Interviewer: The target is an HPt domain-containing protein from Pedobacter: MPQPNSYTAPEYEYIDLSYIETLSNGDLAFEKEIVEIFIDQILEDLHLLNTNFNEGNFNQLKQSAHYMLPSISILGLENKLKTELEALDTLDAPYKILKKHVHTITMVCQKARKEAISLVHTL

The starting nanobody, numbered sequentially, is: DVQLVESGGGLVQPGGSLRLSCAASGRGFMTLAMGWFRQAPGKEREFIGAILWIRSPIYYALSEKGRFTISRDNSKNTLYLQMNSLRPEDTAVYYCAAIALDLDTYDVKAYWGQGTLVTVSS

The two are predicted to dock like this:
């Protein structure tokens, strides 16, 4: 196997492209398309998540967290958000804890989006 | 865990067609992406193309896009590769690969099928 392309890319704090690089064999156009899709989709996902939480629609909150899973997981964010996502999936936490989890998901995804925007400029 | 099973390979004459299938099966997973690779004897594995399950159009890496078409059936968690106008240099073992999320552990893993042989011979 050739060495991974790690010599050309700095490590990102939040996003992880390793799964996508495995599937694409390092095809940069494919990676760029995936990252662009994440940039667009994650805003809508976060809006829905926060709206459902703020309105107290907890079954819909669970559903919206579930719908975020592909966007979160394709760029490796599940590594940082596993606890929060599990809590929303089971709704097994007090309101105060769920609030903290929604905030953490929002903050992590926003920072990941900023990294993704920077990354697109290099692809 | 996810299992990938390719089918549809075989012997075909130049100019012929084959349709490969790759079915993903298992419990408690969400498919994130699936793709096709091939490896001819003595050569490195070659990326053919992939599709994102989540909202994305099909992406093809091969310069011969007009001959090969990737498609999916989400209800069956199945990926397809339609190959037309086959040539002897298309002879290879064709592999299916998938990236999937385990819904119990939230781990993402890559999975590979065992491959299906395509032989194009006059």
């Amino acid at each position: 196997m050739p060495q991974p392309n790690s010599y050309t890319a700095p490590e990102y704090e939040y996003i992880d492209l390793s799964y996508i690089e495995t599937l694409s064999n390092g095809d940069l156009a494919f990676e760029k398309e995936i990252v662009e899709i994440f940039i667009d989709q994650i805003l809508e996902d976060l809006h829905l998540l926060n709206t459902n939480f703020n309105e107290g629609n907890f079954n819909q909150l669970k559903q919206s967290a579930h719908y975020m899973l592909p966007s979160i997981s394709i760029l490796g964010l599940e590594n940082k958000l596993k606890t929060e996502l599990e809590a929303l999936d089971t709704l097994d936490a007090p309101y105060k804890i769920l609030k903290k989890h929604v905030h953490t998901i929002t903050m992590v995804c926003q920072k990941a989006r900023k990294e993704a925007i920077s990354l697109v400029h290099t692809l | 865990d996810v299992q990938l099973v390719e089918s549809g390979g075989g012997l075909v004459q130049p100019g012929g067609s084959l349709r490969l299938s790759c079915a993903a099966s298992g419990r408690g997973f969400m498919t994130l992406a699936m793709g096709w690779f091939r490896q001819a004897p003595g050569k490195e594995r070659e990326f053919i193309g992939a599709i994102l399950w989540i909202r994305s159009p099909i992406y093809y890496a091969l310069s011969e896009k007009g001959r090969f078409t990737i498609s999916r059936d989400n209800s069956k968690n199945t990926l397809y590769l339609q190959m037309n106008s086959l040539r002897p240099e298309d002879t290879a073992v064709y592999y299916c690969a998938a990236i999937a999320l385990d819904l119990d552990t939230y781990d993402v893993k890559a999975y590979w099928g065992q491959g299906t042989l395509v032989t194009v011979s006059s």

Designer: All structures and binding effects here are computed predictions, not measurements.

Interviewer: What does R55→T do in the binder's CDR2?

Designer: Predicted binding is unchanged. Threonine still touches target Q41 but loses arginine's salt bridge to target D45, suggesting that the bridge is dispensable. The starting design remains the incumbent.

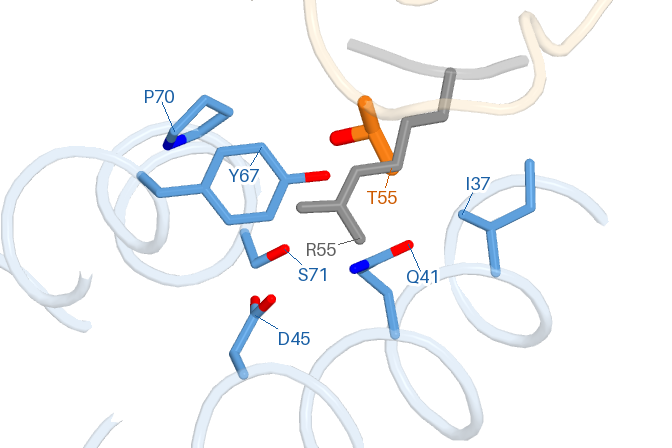
R55→T near target Q41 and D45, with the old side chain gray, the new one orange and target residues blue. Dashes in these pictures mark polar contacts in a single prediction; only those that persist from model to model count as bonds in the text.

Interviewer: And I54→L + R55→N?

Designer: The pair is predicted to be tolerated, without gain. Leucine keeps isoleucine's contact with target P70, while asparagine lets go of target Q41 and D45.

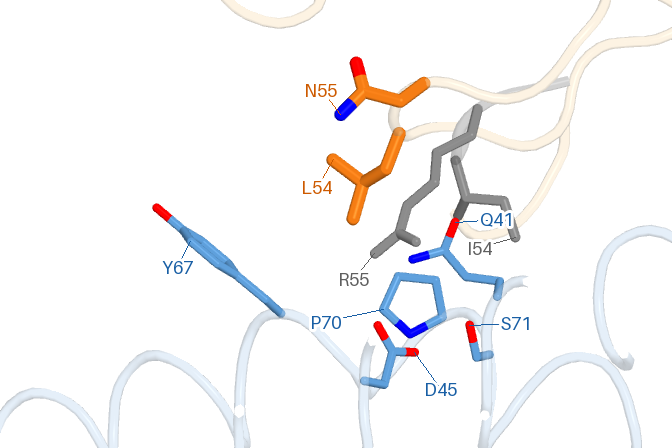
I54→L + R55→N near target Q41, D45 and P70.

Interviewer: What about L52→K + D104→Y?

Designer: This variant is predicted to bind worse. In CDR2, leucine lies against target I34, I37 and I74. Lysine loses I74 and hydrogen-bonds to target Q41, perhaps poor compensation for placing a charge among hydrophobic residues. In CDR3, tyrosine loses aspartate's marginal contact with target E86.

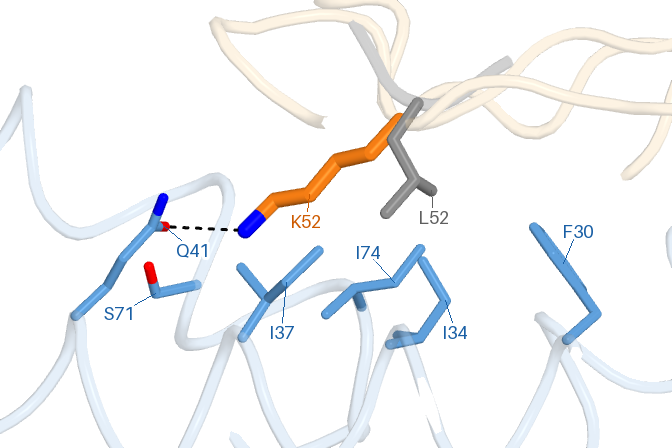
L52→K among target I34, I37, Q41 and I74.

Interviewer: How does V108→F fare in CDR3?

Designer: Predicted binding is greatly reduced. Phenylalanine keeps target Y19 but trades E78 for S73 and I74. Elsewhere, binder Y59 loses its hydrogen bond to target D27 and its packing against A29 and F30, so the larger ring may displace the binder.

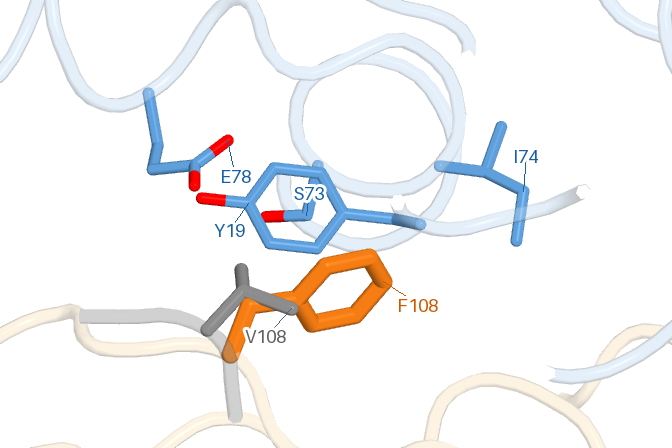
V108→F beside target Y19, S73, I74 and E78.

Interviewer: And L32→W + L52→D + Y106→R?

Designer: They are predicted to be severely damaging. The original residues cover target P70 and S73 from CDR1, the isoleucine patch from CDR2, and K82, L85 and E86 from CDR3. Added bulk and charge could disrupt that packing, but no reliable arrangement of the complex emerges to show how.

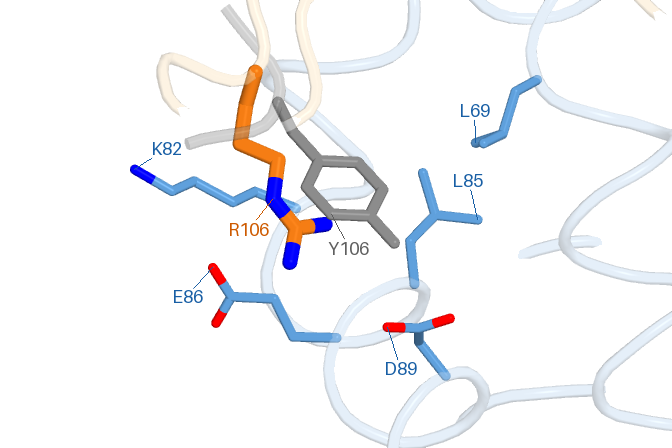
Y106→R near target K82, L85 and E86.

Interviewer: What follows from R55→G + D107→P + K109→R?

Designer: Predicted binding is reduced. Glycine only grazes target Q41, proline removes the salt bridge to target K82, and position 109 stays unengaged. Binder Y106 also loses K82, and binder Y59 its hydrogen bond to target D27. Altered loop flexibility may contribute.

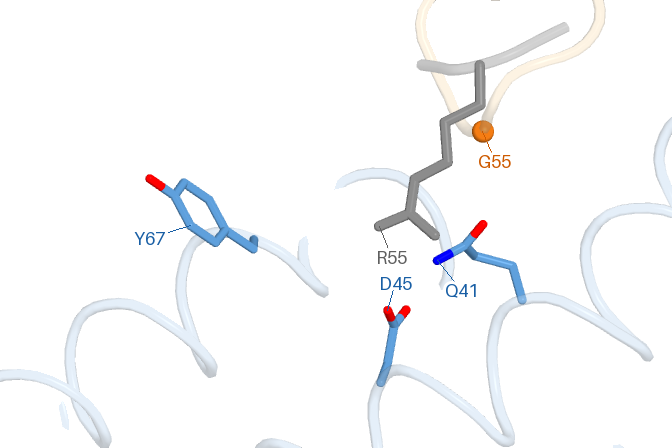
R55→G near target Q41, D45 and Y67.

Interviewer: What about W53→Q in CDR2?

Designer: It is predicted to improve binding. Tryptophan has no stable target contact, whereas glutamine rests against target P70. Binder L52 and I54 gain target F30 and I37 respectively, and binder R45 gains a backbone hydrogen bond to target N25. The smaller residue may let the binder settle closer. This becomes the incumbent.

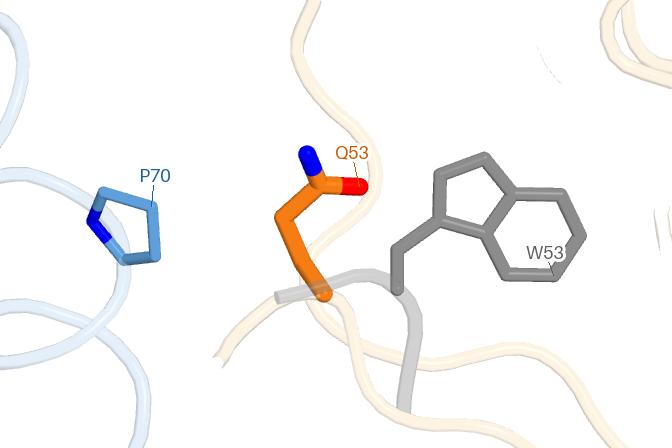
W53→Q beside target P70.

Interviewer: And L52→I + A110→F?

Designer: Predicted binding stays level, so neither is kept. Isoleucine preserves leucine's contacts with target F30 and I34. In CDR3, phenylalanine covers target T22 and L23 where alanine merely brushes T22, but binder F37 loses target N25.

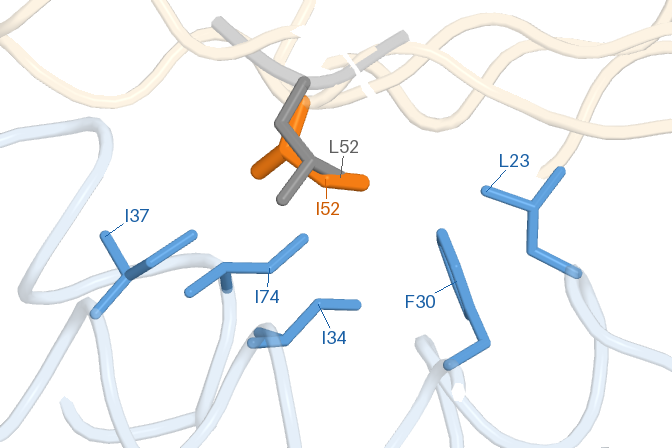
L52→I near target F30 and I34.

Interviewer: How about L52→F + Y106→R + V108→W?

Designer: This variant is predicted to bind far worse, and its placement is too uncertain to assign contacts. Larger rings might crowd target F30 and I34 at position 52, and target Y19 and E78 at 108. Arginine also replaces an aromatic ring beside the target's positive K82.

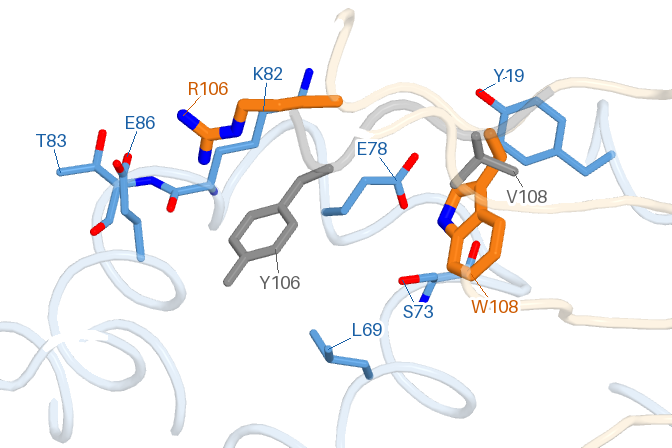
Y106→R + V108→W, overlaid on the earlier design's pose, near target Y19, E78, K82 and E86.

Interviewer: And R55→G + Y59→F + V108→I?

Designer: Together they are predicted to impair binding sharply. Glycine removes the incumbent's hydrogen bond to target Q41 and salt bridge to E44. Phenylalanine, lacking tyrosine's hydroxyl, loses the bond to target D27. Isoleucine keeps valine's contacts and adds target S73. The polar losses may matter, though no replacement is isolated.

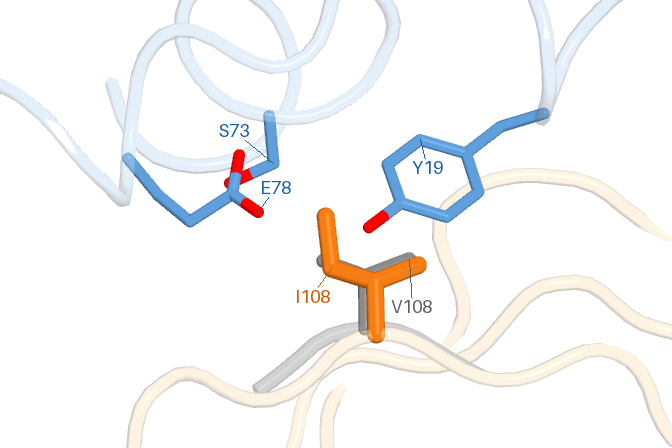
V108→I beside target Y19, S73 and E78.

Interviewer: What does P57→I + Y59→H do in CDR2?

Designer: Predicted binding is improved. Isoleucine retains proline's contact with target I37 and adds E33. Histidine keeps the hydrogen bond to target D27, still lies against A29 and F30, and also bonds to E33. Engaging that glutamate may explain the gain, and both replacements enter the incumbent.

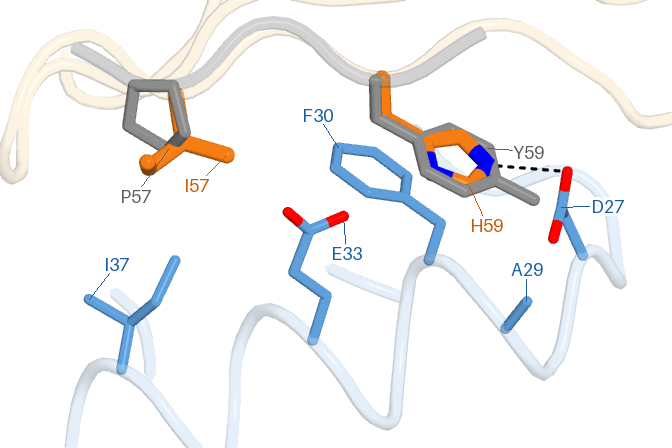
P57→I + Y59→H near target D27, F30, E33 and I37.

Interviewer: And Q53→W + H59→Y + L101→I?

Designer: The combination is predicted to impair binding. Tryptophan loses target P70, tyrosine loses the hydrogen bond to target E33, and position 101 in CDR3 moves from target L69 and S73 to E78. Undoing the earlier glutamine replacement plausibly contributes.

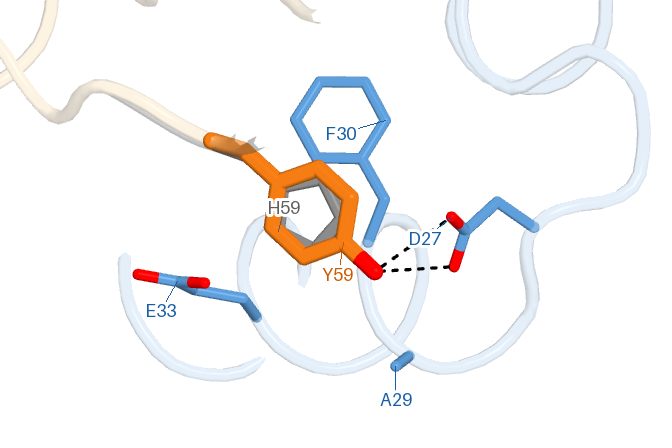
H59→Y beside target D27, A29, F30 and E33.

Interviewer: What about I57→H + H59→Y + A110→F?

Designer: This set is predicted to be advantageous and becomes the incumbent. Binder H57 takes over the hydrogen bond to target E33 while touching I37, and tyrosine keeps the bond to target D27. Phenylalanine reaches target T22 and L23, and binder T105 gains a backbone hydrogen bond to target K82. A110→F brings no gain alongside L52→I, so the benefit may depend on the combination.

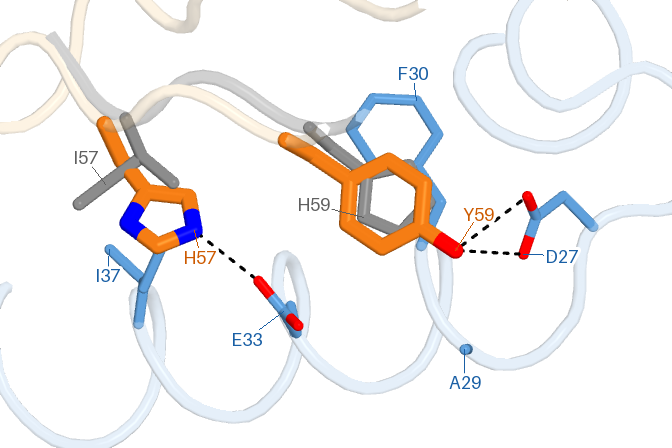
I57→H + H59→Y near target D27, E33 and I37.

Interviewer: How does L52→I + Y59→I + L101→K fare?

Designer: Predicted binding falls steeply. Binder I52 adds target L23 and I74, but I59 loses target D27 and shifts toward I34 and I37. Lysine keeps target L69 and hydrogen-bonds to S73, while binder Q53 loses target P70. Since L52→I is tolerated in another variant, the missing D27 bond or the new charge seems the likelier cause.

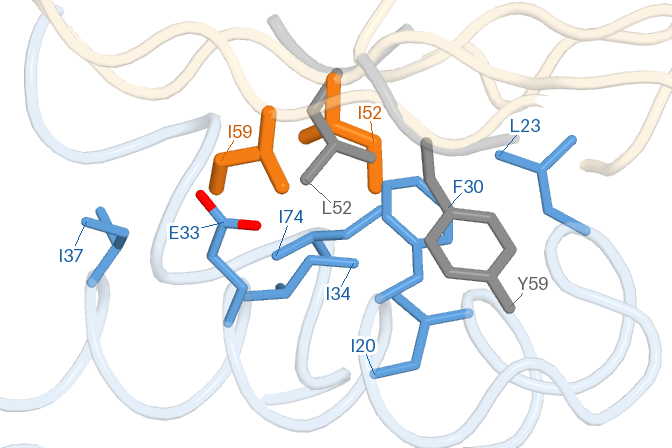
L52→I + Y59→I near target F30, I34 and I37, with the old binder overlaid on the new pose.

Interviewer: And Q53→E + L101→I + D104→G?

Designer: These are predicted to be tolerated, leaving the incumbent in place. Glutamate keeps target P70, isoleucine trades target L69 and S73 for E78, and glycine gives up only a faint contact with target E86. Binder T105 loses its bond to target K82 without evident cost.

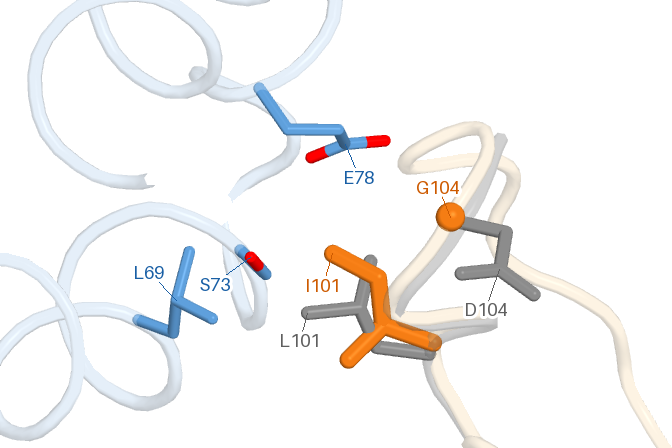
L101→I + D104→G with target L69, S73 and E78.

Interviewer: What about L101→F alone?

Designer: Predicted binding is about the same, so leucine stays. Phenylalanine retains target L69 and S73 and adds E78, suggesting room for a ring but little reward for it.

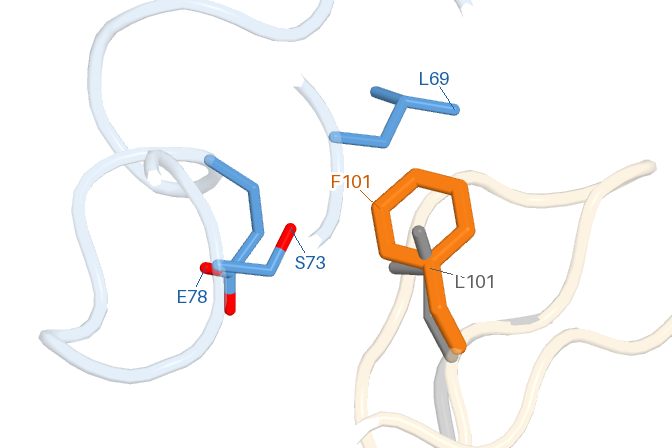
L101→F beside target L69, S73 and E78.

Interviewer: And K109→S in CDR3?

Designer: It is predicted to be neutral and is not kept. Neither side chain engages the target steadily, which probably explains why removing the charge matters little.

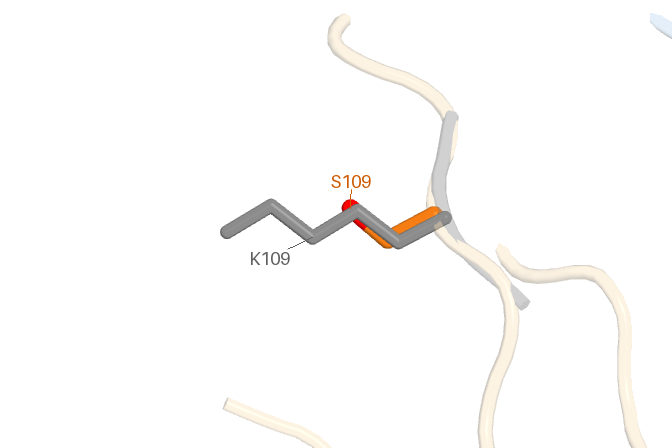
K109→S, with no target residue close enough to be drawn.

Interviewer: Which design comes out best overall?

Designer: The incumbent, carrying W53→Q + P57→H + A110→F relative to the start, is predicted to bind far better than the starting nanobody, with a confidently modelled interface: DVQLVESGGGLVQPGGSLRLSCAASGRGFMTLAMGWFRQAPGKEREFIGAILQIRSHIYYALSEKGRFTISRDNSKNTLYLQMNSLRPEDTAVYYCAAIALDLDTYDVKFYWGQGTLVTVSS

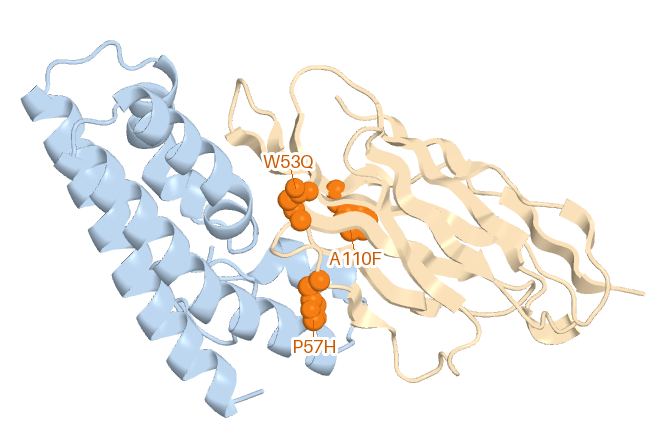
The final complex, with the target pale blue, the binder pale orange and side chains that differ from the start as orange spheres.

Interviewer: What does this target want from a binder?

Designer: The predictions favor hydrophobic packing against its helices, supported by well-placed hydrogen bonds. Binder M30 and L32 cover the area around target P70, while framework F37 and F47 meet target L23 and F30 respectively. In CDR2, they favor leucine or isoleucine at 52 against target F30 and I34, and glutamine, or perhaps glutamate, at 53 against target P70. Tyrosine or histidine at 59 bonds to target D27, and histidine at 57 or 59 to target E33.

In CDR3, the favored design has a small valine at 108 against target Y19 and E78, an aromatic Y106 along target K82 and L85, and F110 over target T22 and L23. Binder positions 55, 101 and 109 appear more permissive.

The predictions argue against tryptophan at 53 and a bulky ring at 108. Charge at 52, arginine at 106 and side chains at 59 that cannot hydrogen-bond also look unfavorable, though that evidence comes only from combined replacements.